User: The target is the Cyclic-phosphate processing Receiver domain-containing protein from Paenibacillus.

Target sequence: MNVYLDDKRPCPSGFHLARTAKECITLIKSNKIATLSLDYNLGHGNPTGYEVVKYMIANHLYPRKIIIHSASAFGRKRMFKLLQKHKPQQVSIYIRPALQAYTKQE

Starting minibinder: MIEELISRGDRLTEQKDYSSAIETYKEALRLAREALSEASGEEAEKLRDLVSYIQILIRSAEVLKAEQ

All structures and binding changes here are computational predictions, not observations.

What happens with Y53->V and E67->I, both in the binder's third helix?

Advisor: Predicted binding is weaker. Neither the start nor this mutant settles into a reliable pose, so there are no trustworthy contacts to explain why. The starting design remains the reference.

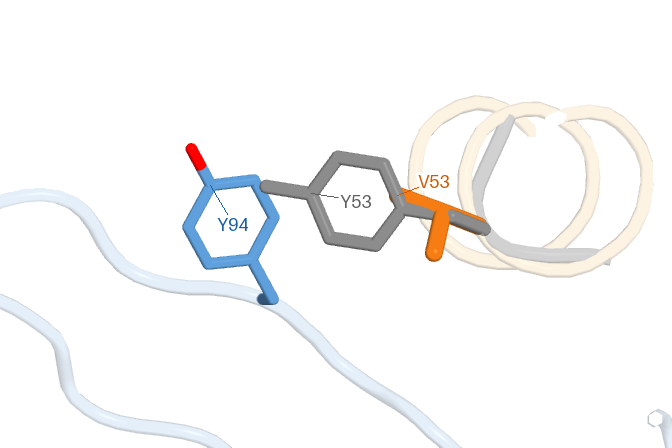
Y53->V near target Y94, with the old binder overlaid on the new pose, the old side chain gray, the new one orange and target residues blue. The close-ups each come from a single predicted structure, whose polar contacts are dashed; only those that persist from model to model count as bonds in the text.

User: What about D10->G in the first helix?

Advisor: This is expected to hurt, and it is dropped. Glycine removes a negative charge and tends to destabilize helices, but with the pose still uncertain, either explanation is a guess.

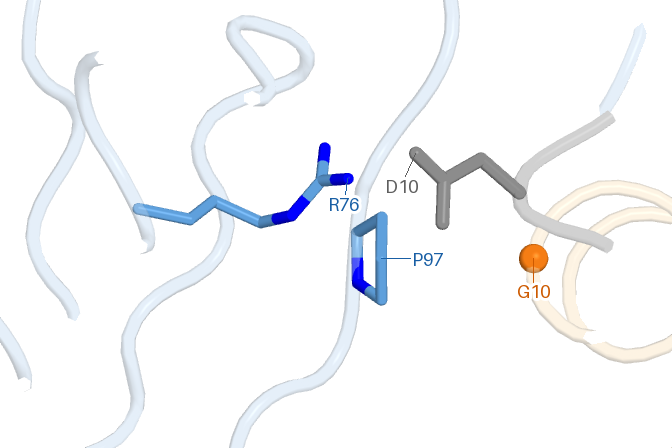
D10->G with target R76 and P97.

User: And Y18->V in the second helix, together with E67->F?

Advisor: Predicted affinity is about the same. The binder still has no dependable placement on the target, and neither change is kept.

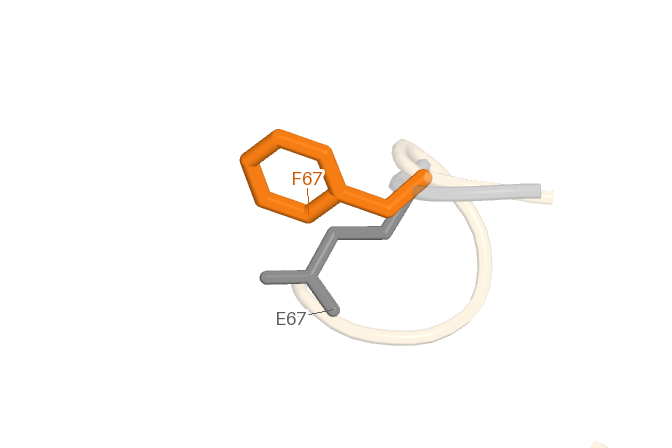
E67->F, with the old binder overlaid on the new pose and no target residue close enough to draw.

User: What does Q68->K do at the binder's tail?

Advisor: Predicted binding hardly moves. A positive charge on the terminal residue leaves the pose unresolved, and the reference stands.

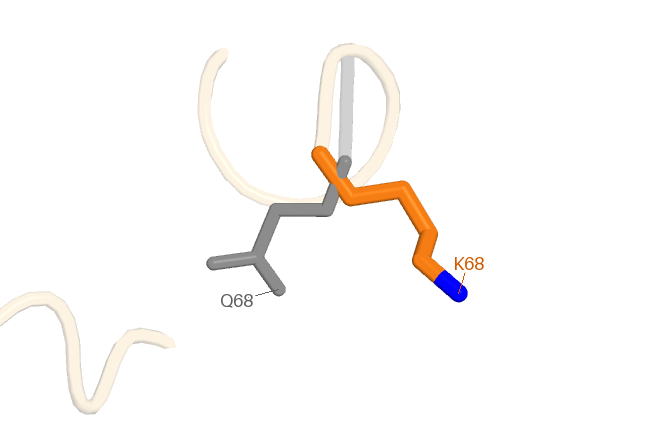
Q68->K, with the old binder overlaid on the new pose and no target residue within drawing range.

User: How does I56->T in the third helix fare?

Advisor: The modelled interface improves greatly. A well-defined pose appears, with binder T56 resting against target F80 and I95. Threonine is branched like isoleucine but smaller and more polar, so it may fit where isoleucine is too bulky. This mutant becomes the reference.

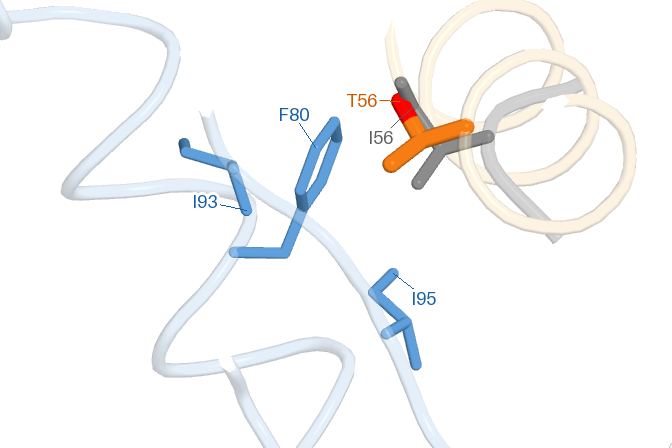
I56->T with target F80, I93 and I95.

User: What about E14->I in the first helix?

Advisor: Predicted affinity rises sharply. Both side chains lie against target P97, A98 and L99, but this nonpolar loop probably suits isoleucine better than a charged glutamate. Elsewhere, binder Y53 gains a hydrogen bond to target R76, and binder R59 gains one to the backbone of target I93. I14 joins T56 in the reference.

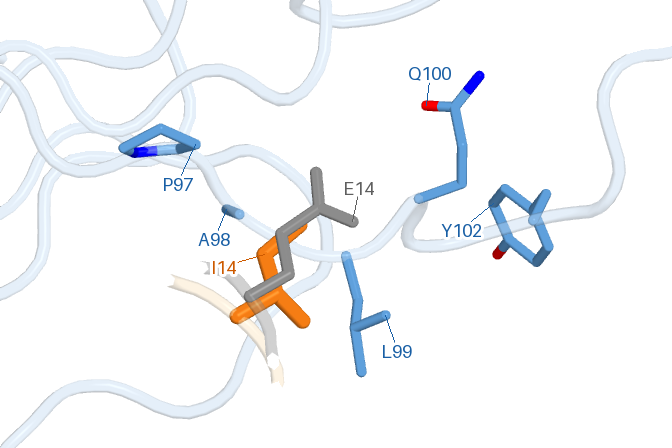
E14->I with target P97, A98, L99, Q100 and Y102.

User: And T13->V next door?

Advisor: Predicted binding is essentially unchanged. Either residue only grazes target P97, so trading a hydroxyl for a methyl seems to matter little. The reference keeps T13.

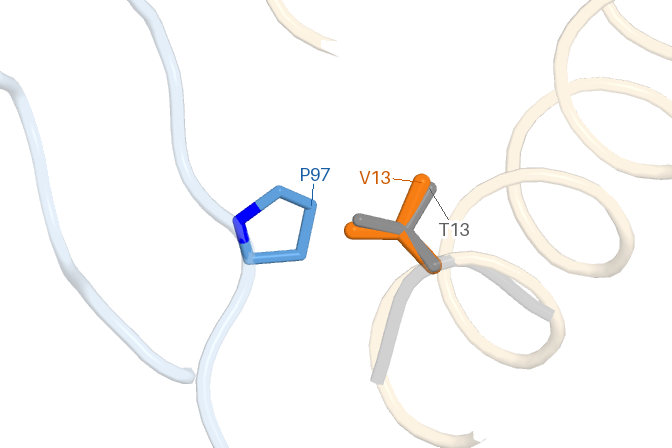
T13->V with target P97.

User: What happens when I14->E is combined with T56->A?

Advisor: The modelled interface deteriorates badly, and both changes are discarded. Binder E14 holds on to target L99 but loses P97 and A98, while binder A56 still meets target F80 and I95. Undoing the helpful isoleucine probably accounts for some of the loss; alanine's share cannot be separated out.

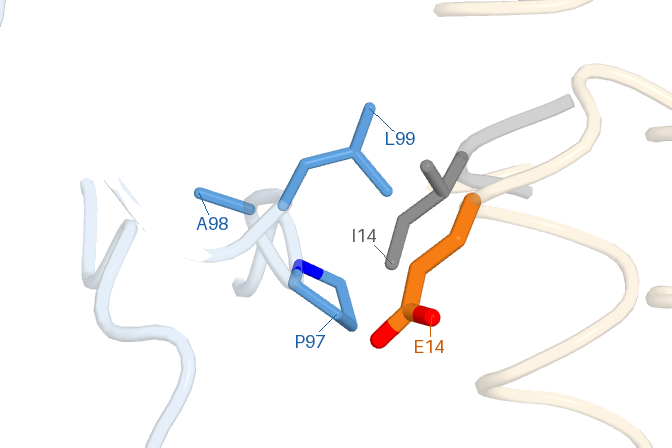
I14->E with target P97, A98 and L99.

User: How about Y53->R with L57->Q, both in the third helix?

Advisor: Predicted binding is much weaker. Binder Y53 hydrogen-bonds to target R76 and packs against R76, K77, F80 and I95, whereas arginine finds no lasting contact, perhaps repelled by the positive charges there. Glutamine at binder position 57 meets target R96 instead of the hydrophobic I95 that leucine covers, and binder V63 loses target Y94. Either change could be responsible, and neither is kept.

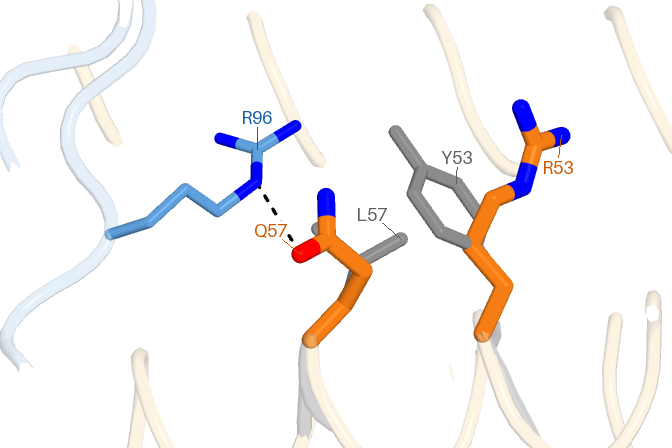
Y53->R and L57->Q with target R96, the old binder overlaid on the new pose.

User: What of E3->D in the first helix plus D49->N in the third?

Advisor: Predicted affinity stays roughly level. Binder D3 forms a salt bridge with target K77, which E3 only brushes. Meanwhile, binder N49 gives up the aspartate's salt bridge and packing with target K81, merely skimming it and F80. The effects might cancel, or both might be small. The reference is unchanged.

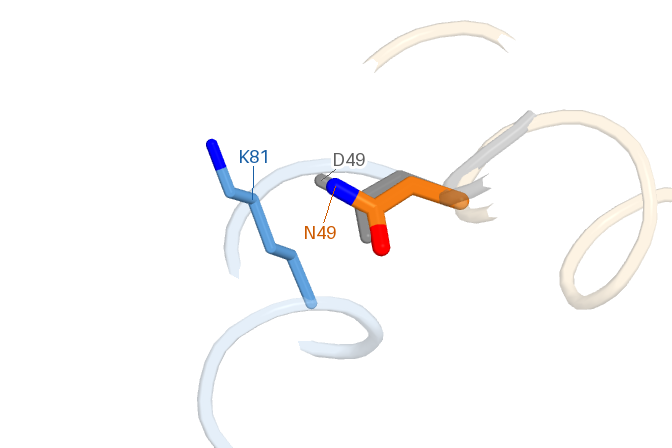
D49->N with target K81.

User: And T56->D?

Advisor: This is expected to hurt a great deal. Aspartate still sits against target F80 and I95, but binder S52 loses its contact with F80. The likely cost is stripping water from a charged group to place it beside hydrophobic side chains. T56 stays.

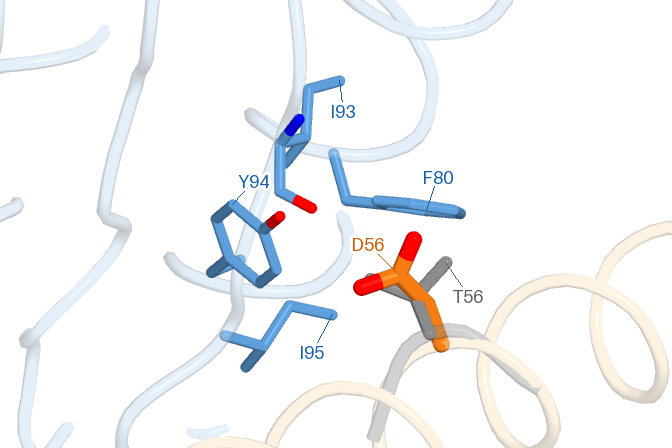
T56->D with target F80, I93, Y94 and I95.

User: What does D10->M do?

Advisor: Predicted affinity falls. Binder D10 forms a salt bridge with target R76 and lies against P97; methionine only packs against R76. Binder I14 also slips off target P97 and A98, and binder Y53 loses its packing on R76. The aspartate, which methionine and glycine both fail to replace, seems to help position this region, and it stays.

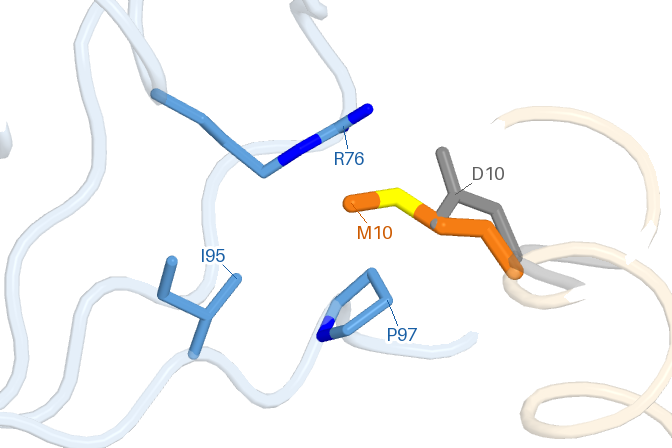
D10->M with target R76, I95 and P97.

User: What about Y25->H in the second helix?

Advisor: The modelled interface is neither better nor worse. Tyrosine just reaches target P97 and histidine makes no consistent contact, suggesting that this touch contributes little. The change is not adopted.

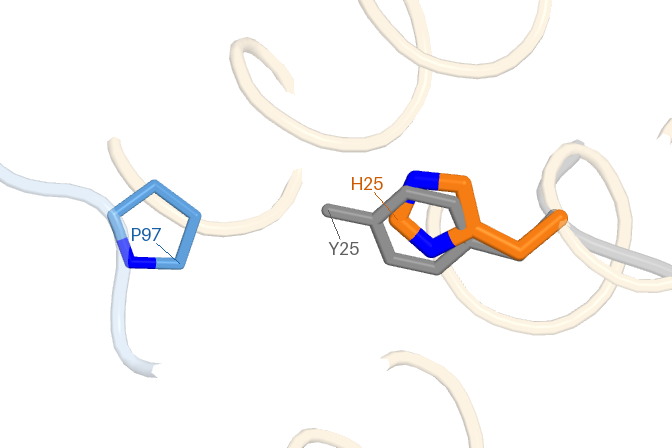
Y25->H with target P97.

User: How does I6->E in the first helix fare with L64->F in the third?

Advisor: Predicted binding is stronger. Binder I6 has no stable partner on the target, whereas glutamate forms a salt bridge with K77. Binder L64 packs against target R96, and the larger phenylalanine reaches I95 as well. Both are plausible gains, though the credit cannot be divided. The pair enters the reference.

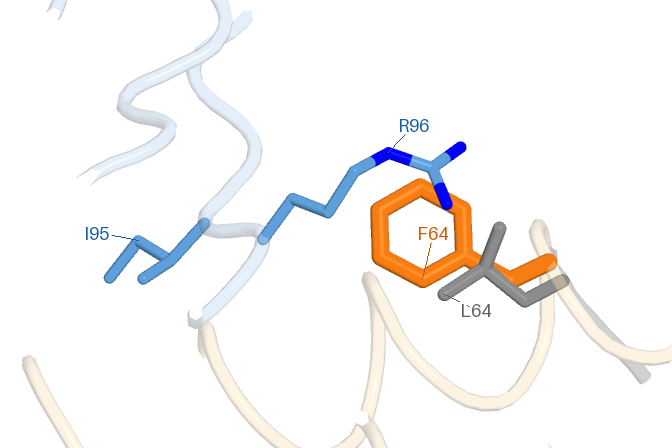
L64->F with target I95 and R96.

User: And D49->N on its own?

Advisor: There is little difference in predicted affinity. The salt bridge and packing with target K81 dwindle to a glancing contact, so this charge pair appears dispensable, perhaps because water competes for it. The reference retains D49.

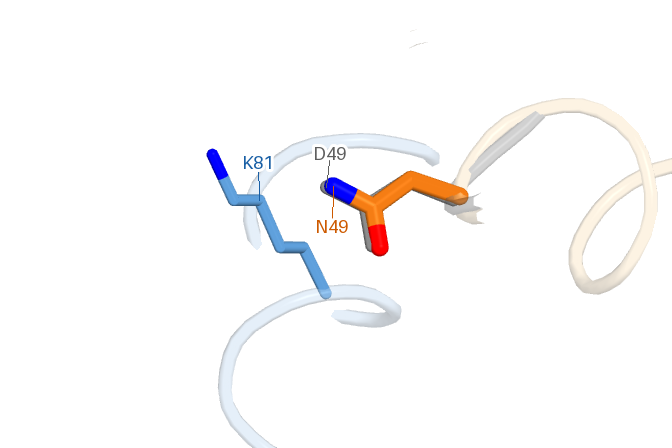
D49->N with target K81.

User: What happens with S60->G in the third helix?

Advisor: The modelled interface deteriorates. Binder S60 nestles against target Y94 and I95 and hydrogen-bonds to the I95 backbone, while glycine keeps only a faint contact with Y94. Losing that bond and packing probably explains the result, and a more flexible helix may contribute. S60 stays.

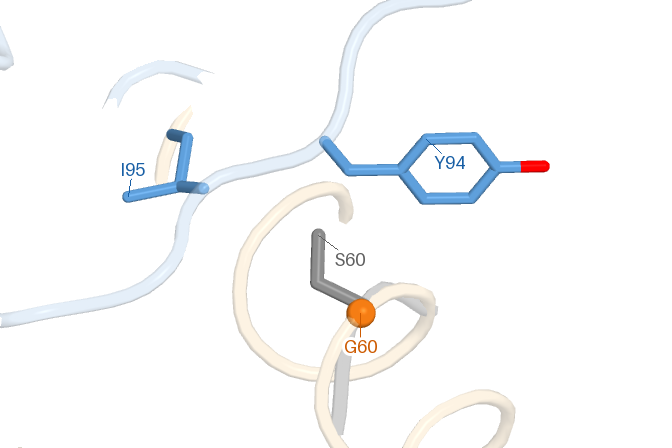
S60->G with target Y94 and I95.

User: Which design is best overall, and what does this target want from a binder?

Advisor: The best carries I6->E, E14->I, I56->T and L64->F. It has a well-defined modelled interface and far stronger predicted binding than the start.

Its sequence is: MIEELESRGDRLTIQKDYSSAIETYKEALRLAREALSEASGEEAEKLRDLVSYIQTLIRSAEVFKAEQ

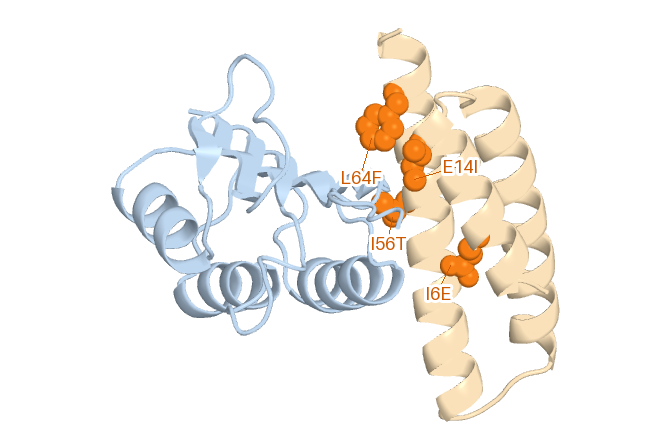
The final complex, with the target pale blue, the binder pale orange and side chains that differ from the start as orange spheres.

The predictions favor a binder whose third helix lies across target F80 and the strand from I93 to R96. Binder position 56 seems to need a modest, uncharged side chain, with threonine far ahead of isoleucine or aspartate. Serine at 60 supplies a hydrogen bond to the strand's backbone, as does arginine at 59. Binder Y53 and L57 are best kept, though the evidence covers them only as a pair, and binder S52 and V63 add packing nearby.

On the binder's first helix, the predictions favor a hydrophobic residue at 14 against the target's P97 to L99 loop, and aspartate at 10 facing target R76. Glutamate at 6, opposite target K77, is expected to help in combination with phenylalanine at 64 over target I95 and R96. Binder positions 13, 25 and 49 tolerate the substitutions tried.

The things to avoid, by these predictions, are a negative charge at 14 or 56, too much bulk at 56, loss of the acid at 10, and glycine at 60.